Nanobody recognition of a truncated hemoglobin

The surface covered by this nanobody is built from several helices and their connecting loops, and it mixes aromatic and aliphatic side chains with histidines and charged groups. It belongs to the target, a group I truncated hemoglobin from an uncultured Roseobacter sp. All structures and effects described here come from a structure prediction model, not from measurement, and real binding may differ.

Target sequence: MSSTFQKYGGFGAVSRVVLSFYEKVLDSDIVGHHFDGVDMPPLMDHQTKFVSALMGGPHAMTDDRLAHVHHALEITVAEFEEIVGLLSEAMREHGMAEADIRQVARDFEARRGFILRPGVQ

Starting nanobody: QVQLQESGGGVVGPGGSLRLACAFSGRISSRFVFAWFRQTPGEERDFVAAIAGSSGSTSYGDFVEGRFTITRDNAKNTVNLQMNFLKPEDTADYYCAAFEAYPWLVLYEYWGQGTQVTVSS

Predicted structure:
């Protein structure tokens, strides 16, 4: 059985999902401010690899030692949930089946402790 | 490209204080999280402290126990680590790092060469 990554067309398809995702992120009143002034081409390259890995593609996830770096950003539960929702919307708009969207969202959700400071509500 | 240079390491008695400095040069943005890590021979680098460039929010490793303070001096392009009440177990190479960090990703990371802190028994 092929991975979700292969099923939907590999890096090319993932990059289109990621572009749609970041259009939503940058427009979000909840999370958009975190990305003010970002250099989009390197971000798109990085995030295509990240989302590809969530879909069973070839790239490894980031190092857990960097959790403390993310915790210094003081990301809220509301911000984290907004991000998961926007990624799910982007995947849906690009024709992914709901079961596959839920699996990718679960894999992203598993990173909650890496992103959110312990005990944050 | 960001370049990092640590200074201020040395030998101190138990209960003593040291102030480490990290000078940054090159492309610096408000997205950077600056951090100190430490390493003893044969072990992985341990997180010591971080400060977010945009908000000034800080995070500390559990072993710090209120003894260290990370601060940033934007005018001097430095990040400092004030270390008080030093213990022999604080003996390590201390590394300065800079991370271009976003809520769920680190786009770039840069490391200094390290400075030795020795707390003599």
């Amino acid at each position: 059985m092929s991975s979700t990554f292969q099923k939907y067309g590999g890096f090319g398809a993932v990059s289109r999902v990621v572009l749609s995702f970041y259009e939503k992120v940058l427009d979000s009143d909840i999370v958009g401010h975190h990305f003010d002034g970002v250099d989009m081409p390197p971000l798109m390259d990085h995030q295509t690899k990240f989302v590809s890995a969530l879909m069973g593609g070839p790239h490894a996830m980031t190092d857990d030692r960097l959790a403390h770096v993310h915790h210094a950003l003081e990301i809220t539960v509301a911000e984290f949930e907004e991000i998961v929702g926007l990624l799910s919307e982007a995947m849906r708009e690009h024709g992914m089946a709901e079961a596959d969207i839920r699996q990718v969202a679960r894999d992203f959700e598993a990173r909650r402790g890496f992103i959110l400071r312990p005990g944050v509500q | 490209q960001v370049q990092l240079q640590e200074s201020g390491g040395g030998v101190v008695g138990p209960g003593g204080s040291l102030r480490l400095a990290c000078a940054f040069s090159g492309r610096i943005s408000s997205r950077f999280v600056f951090a100190w890590f430490r390493q003893t021979p044969g072990e992985e680098r341990d997180f010591v402290a971080a400060i977010a460039g945009s908000s000034g929010s800080t995070s500390y490793g559990d072993f710090v126990e209120g003894r260290f303070t990370i601060t940033r001096d934007n005018a001097k392009n430095t990040v400092n680590l004030q270390m008080n009440f030093l213990k022999p177990e604080d003996t390590a190479d201390y590394y300065c790092a800079a991370f271009e960090a976003y809520p769920w990703l680190v786009l770039y990371e840069y490391w200094g060469q390290g400075t030795q802190v020795t707390v003599s028994s």

Residues are numbered sequentially along each chain, not by an antibody scheme. At the start, the nanobody's CDR3 loop makes most of the contacts, with Trp104 surrounded by target residues that include Phe21, Phe35, Phe50 and Phe108. Every replacement is made in the nanobody, and each mutant is compared with its parent, the best design up to that point.

1. L105D puts a carboxylate in CDR3, where leucine lies against target Leu43, His46 and Gln47. The model finds the mutant about as likely to bind as the parent, which is kept. Asp105 hydrogen-bonds to target His46 and Thr62 and touches Phe50, and framework Glu44 gains a salt bridge to target Arg65. However, nanobody Trp104 loses its hydrogen bond to target Tyr22. The polar gains may simply balance what is given up.

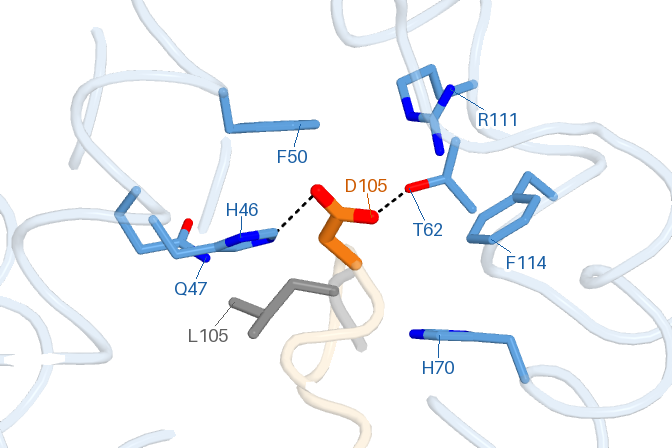
L105D near target His46, Phe50 and Thr62, with the old side chain in gray, the new one in orange and target residues in blue. In every panel, a dashed line is a polar contact in that particular model; the text goes by what most predictions agree on, which may be fewer bonds.

2. S57G removes a CDR2 side chain, at a serine that hydrogen-bonds to target Glu74 and the backbone of Ala72. The mutant is predicted to bind better and becomes the parent. Gly57 only grazes those residues, while nanobody Ser59 gains a hydrogen bond to target His68. Glycine may let the loop settle more comfortably, and exposed hydrogen bonds like the serine's are often worth little because water competes for them.

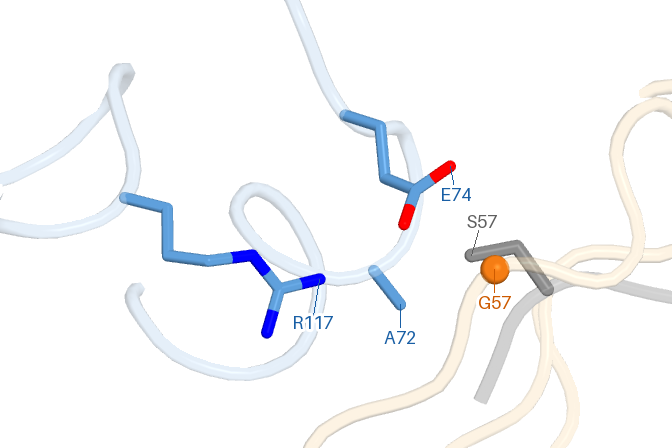
S57G beside target Ala72 and Glu74.

3. L107Y places an aromatic ring in CDR3, where leucine touches target Pro42 and His46. This mutant underperforms in silico and is set aside. Tyr107 keeps only the His46 contact. Framework Phe37 and Phe47 reach target Val69, but nanobody Trp104 loses target Phe21, Leu105 loses target Leu43, and the bond from Ser59 to target His68 disappears. With these neighbors, the larger ring seems to disturb the seating of CDR3.

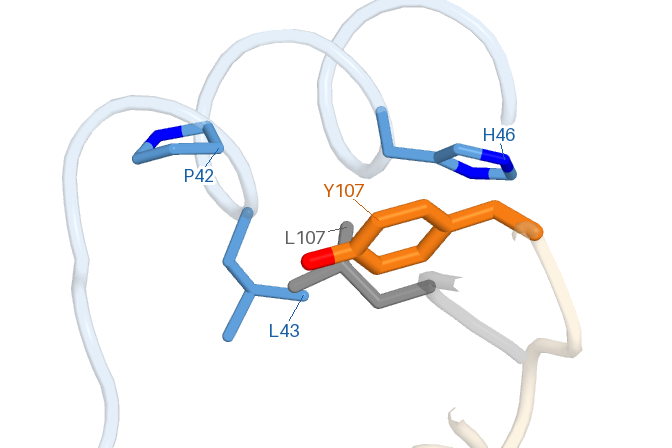
L107Y with target Pro42, Leu43 and His46.

4. R31N, Y102T and L107Y are made together. In CDR1, Arg31 hydrogen-bonds to the target backbone at His34 and Asp36. In CDR3, Tyr102 touches target His34, Phe35 and Val38 and bonds through its backbone to His70, while Leu107 meets target Pro42 and His46. The combination is predicted to strengthen binding, and all three replacements are carried forward. Asn31 rests on target Val38, and nanobody Ser30 takes over the bond to Asp36. Thr102 keeps the His70 bond and touches target Phe35 and Leu43. Tyr107 now reaches Leu43 as well as His46, nanobody Leu105 loses both, and the framework phenylalanines meet target Val69. Since L107Y alone was unfavorable, the smaller residues at 31 and 102 may supply the gain or make room for the ring, but their shares cannot be separated.

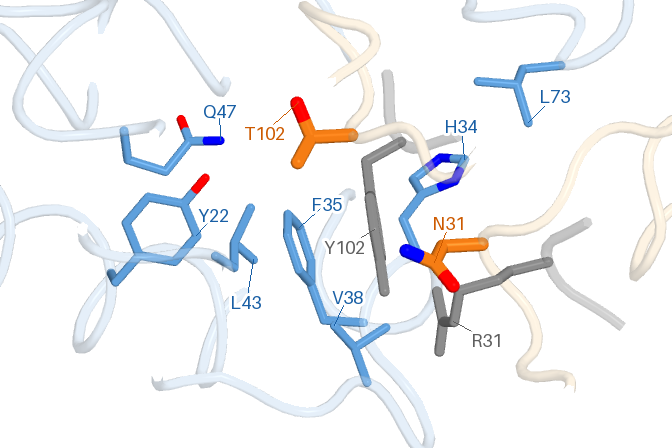
Y102T and R31N among target His34, Phe35, Val38 and Leu43.

5. L105D is made in the new parent, where Leu105 touches only target Phe50. By the model, the mutant is more likely to bind, and it takes over as parent. Asp105 keeps the Phe50 contact, hydrogen-bonds to target Thr62 and forms a salt bridge with Arg111. Nanobody Val106 adds a backbone bond to Thr62 and a contact with target His70. The replacement that was neutral in mutant 1 probably pays here because the leucine has less to lose and the carboxylate finds a positive partner.

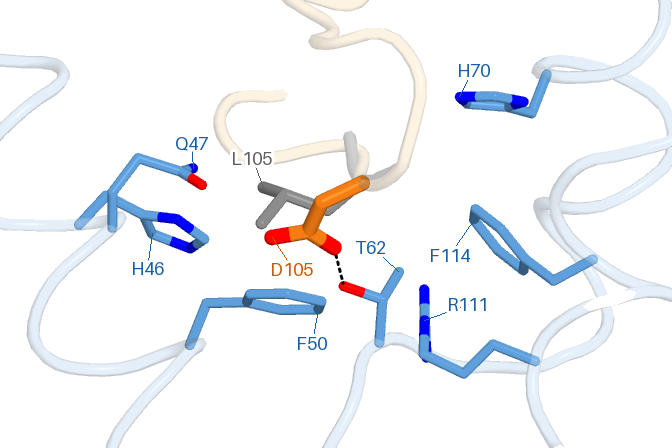
L105D with target Phe50, Thr62 and Arg111.

6. V106I adds one carbon to a CDR3 valine that sits against target Leu66 and His70 and bonds through its backbone to Thr62. Predicted binding is far worse, so valine stays. Ile106 touches target Arg65 and Val69 instead, and the Thr62 bond is gone. Both framework phenylalanines lose target Val69, and nanobody Ser59 loses its bond to the backbone of target His68. The site appears too tight for isoleucine, which shifts and takes other contacts with it.

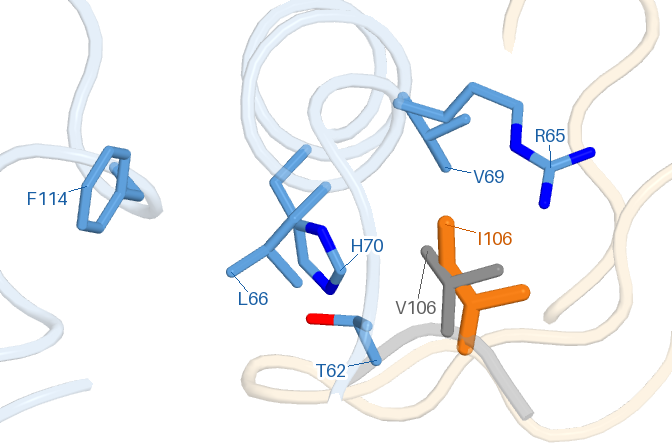
V106I among target Thr62, Arg65, Leu66, Val69 and His70.

7. A50W and T58D in CDR2 are combined with F99L in CDR3. Ala50 is at the edge of contact with target Val69 and Ala72, Thr58 bonds through its backbone to target Arg117, and Phe99 covers target Leu66 and Val69. The mutant underperforms badly in silico and is dropped. The model cannot place it reliably on the target, so no new contacts can be described. Crowding by tryptophan in an alanine's space is plausible, though either other replacement could contribute.

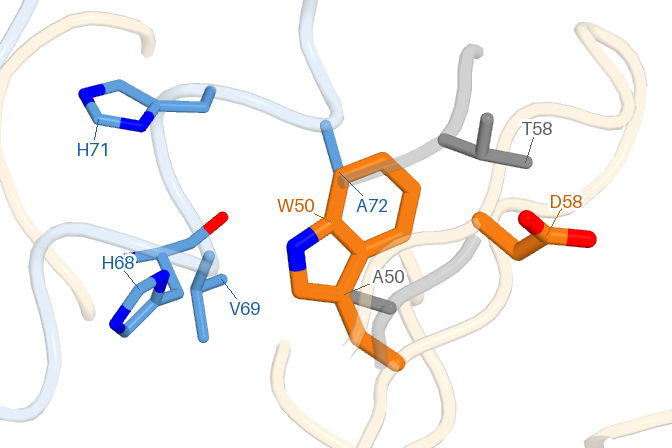
A50W and T58D with target His68, Val69, His71 and Ala72.

8. S59T, F99M and T102Y alter CDR2 and CDR3. Ser59 touches target Ala72 and bonds to the backbone of His68, Phe99 lies on target Leu66 and Val69, and Thr102 meets target Phe35, Leu43 and His70. Together the replacements are predicted to weaken binding greatly, and none is kept. Each new residue retains those partners, and Thr59 adds target His71. However, nanobody Trp104 loses target Val25 and its backbone bond to Arg111. A slight displacement of the tryptophan may be responsible, but it cannot be traced to one replacement.

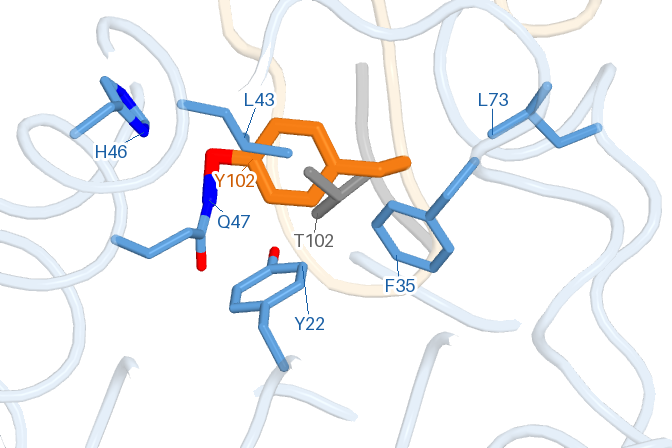
T102Y near target Tyr22, Phe35 and Leu43.

9. S29P introduces proline in CDR1, where serine brushes target Gly37 and Val38. Predicted binding is essentially unchanged, and the parent stands. Pro29 remains in marginal contact with Gly37, and nanobody Val106 picks up target Phe114. This position seems too peripheral for a stiffer backbone to matter.

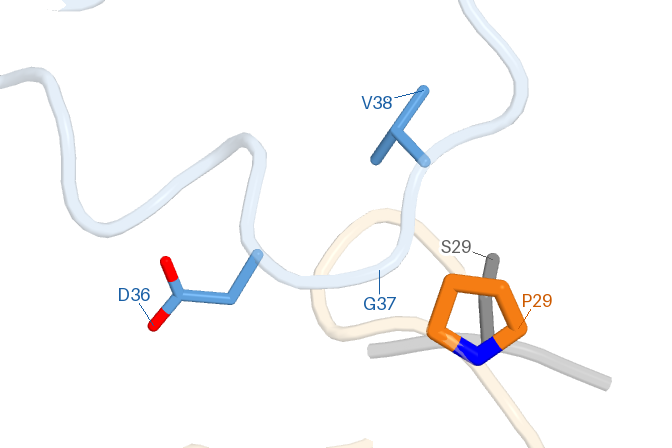
S29P next to target Asp36, Gly37 and Val38.

10. V33T in CDR1 accompanies F99L and T102V in CDR3. Val33 touches target Val69 and Leu73, Phe99 touches target Leu66 and Val69, and Thr102 meets target Phe35, Leu43 and His70. The result is much less likely to bind, by the model, and is discarded. Val102 keeps the threonine's contacts, but Thr33 loses Leu73, Leu99 loses Leu66, and nanobody Val106 parts from His70. Thinner nonpolar coverage is a likely cause, despite new contacts from nanobody Ala35 and Ala50 to Val69, although no replacement is isolated.

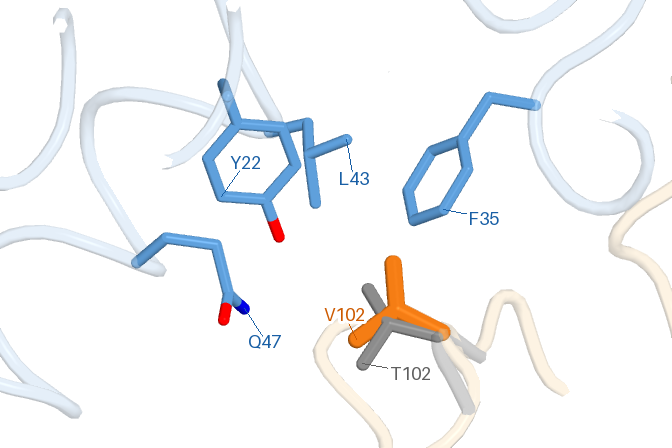
T102V with target Tyr22, Phe35, Leu43 and Gln47.

11. A50Q lengthens the CDR2 alanine that lies just within reach of target Val69 and Ala72. The mutant is predicted to bind far worse, and alanine is retained. Gln50 hydrogen-bonds to the backbone of target His68 and touches Ala72, but both framework phenylalanines lose Val69 and nanobody Val33 loses target Leu73. The longer side chain probably acts as a wedge, costing more in packing than its hydrogen bond returns. This agrees with the suspected crowding by tryptophan in mutant 7.

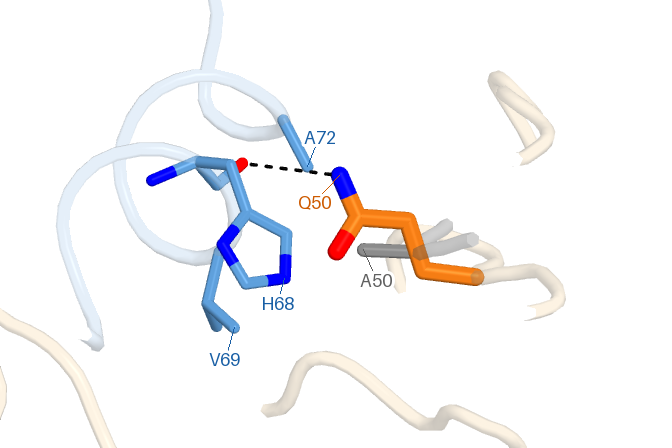
A50Q facing target His68, Val69 and Ala72.

12. A52S adds a hydroxyl to a CDR2 alanine in contact with target Ala72 and Leu73. In silico the mutant performs on a par with the parent, which remains in place. Ser52 keeps Leu73, loses Ala72 and makes no hydrogen bond to the target. The small change seems tolerated without offering anything.

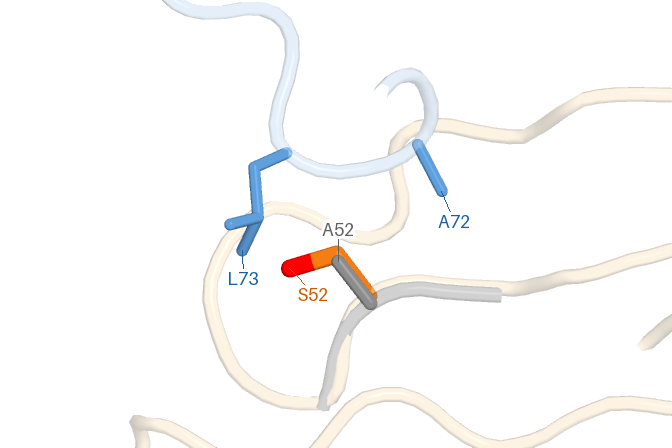
A52S against target Ala72 and Leu73.

13. S55T adds a methyl group in CDR2, where serine skims target Ala72 and Leu73. The model sees little difference in the likelihood of binding, and serine stays. Thr55 only grazes Ala72, so the methyl presumably finds little surface to cover.

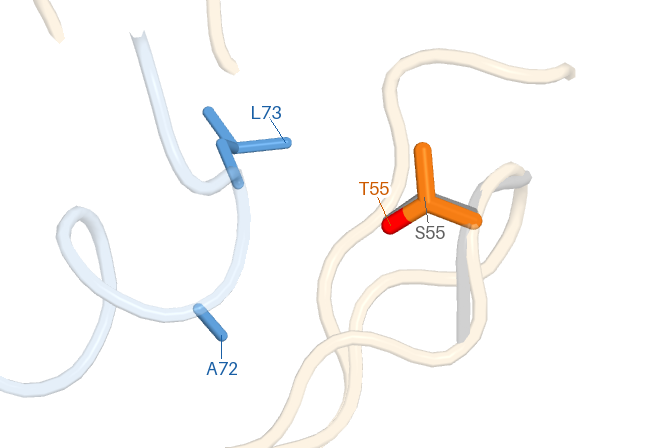
S55T near target Ala72 and Leu73.

14. T58K brings a positive charge to the CDR2 position whose backbone bonds to target Arg117. Binding is predicted to be about the same, and the replacement is not adopted. Lys58 preserves that bond and adds nothing, as expected for a contact made by the main chain.

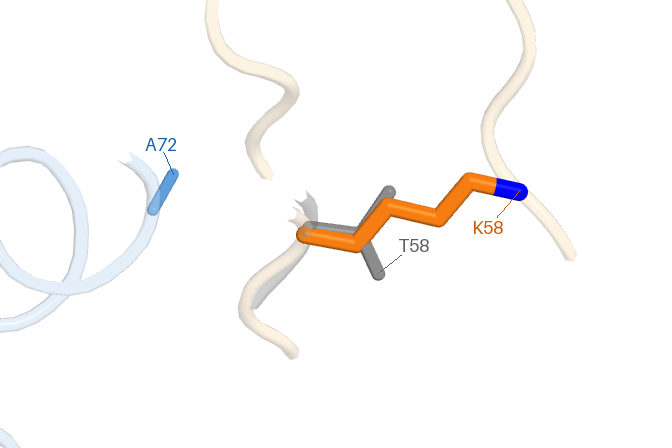
T58K with target Ala72.

15. I51W and A52L in CDR2 are joined by A101S in CDR3. Ile51 lightly touches target Ala72, Ala52 rests on target Ala72 and Leu73, and Ala101 grazes target His70 and Leu73. The mutant underperforms in silico, and the parent is kept. Trp51 finds no lasting contact with the target, while Leu52 and Ser101 touch Leu73. Nanobody Asp105 loses its salt bridge to target Arg111. That loss could explain the decline, but the contacts do not show which replacement causes it.

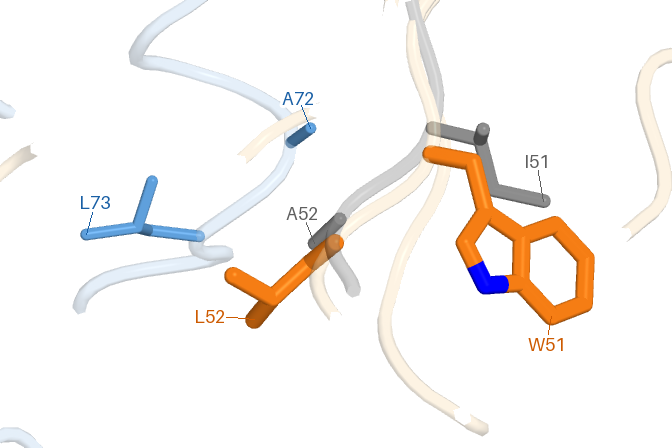
A52L and I51W beside target Ala72 and Leu73.

The best design overall is mutant 5, which carries R31N, S57G, Y102T, L105D and L107Y. It is predicted to bind far better than the starting nanobody, and its interface is modelled with confidence.

Final nanobody: QVQLQESGGGVVGPGGSLRLACAFSGRISSNFVFAWFRQTPGEERDFVAAIAGSSGGTSYGDFVEGRFTITRDNAKNTVNLQMNFLKPEDTADYYCAAFEATPWDVYYEYWGQGTQVTVSS

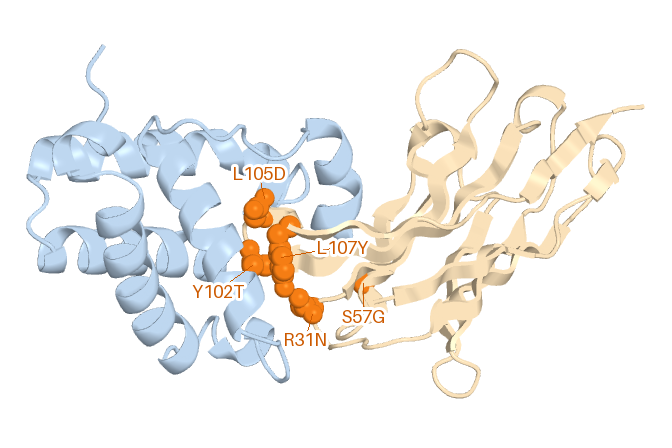
The whole final complex, with the target in pale blue, the nanobody in pale orange and the side chains that differ from the start as orange spheres.

For this target, the predictions favor an interface carried by CDR3. Nanobody Trp104 fills the aromatic and aliphatic pocket, and Pro103 lies beside it, bonding through its backbone to target His70, though neither was varied. Position 105 favors aspartate when it can reach target Thr62 and Arg111, and position 106 favors valine over isoleucine. Tyr107 covers target Leu43 and His46, but is favored only in the company of Asn31 and Thr102.

On the target's Leu66 to Leu73 stretch, the favored design sets nonpolar Val33, Phe37, Phe47 and Phe99, with a small alanine at 50 and glycine at 57. Every mutant lacking Phe99 fares far worse in the model, though always with other replacements present. Nanobody positions 29, 52, 55 and 58 accept the single changes tried without predicted gain. The things to avoid are added bulk at 50 or 106, loss of the salt bridge to target Arg111, and new hydrogen bonds bought at the cost of close nonpolar packing around target Val69.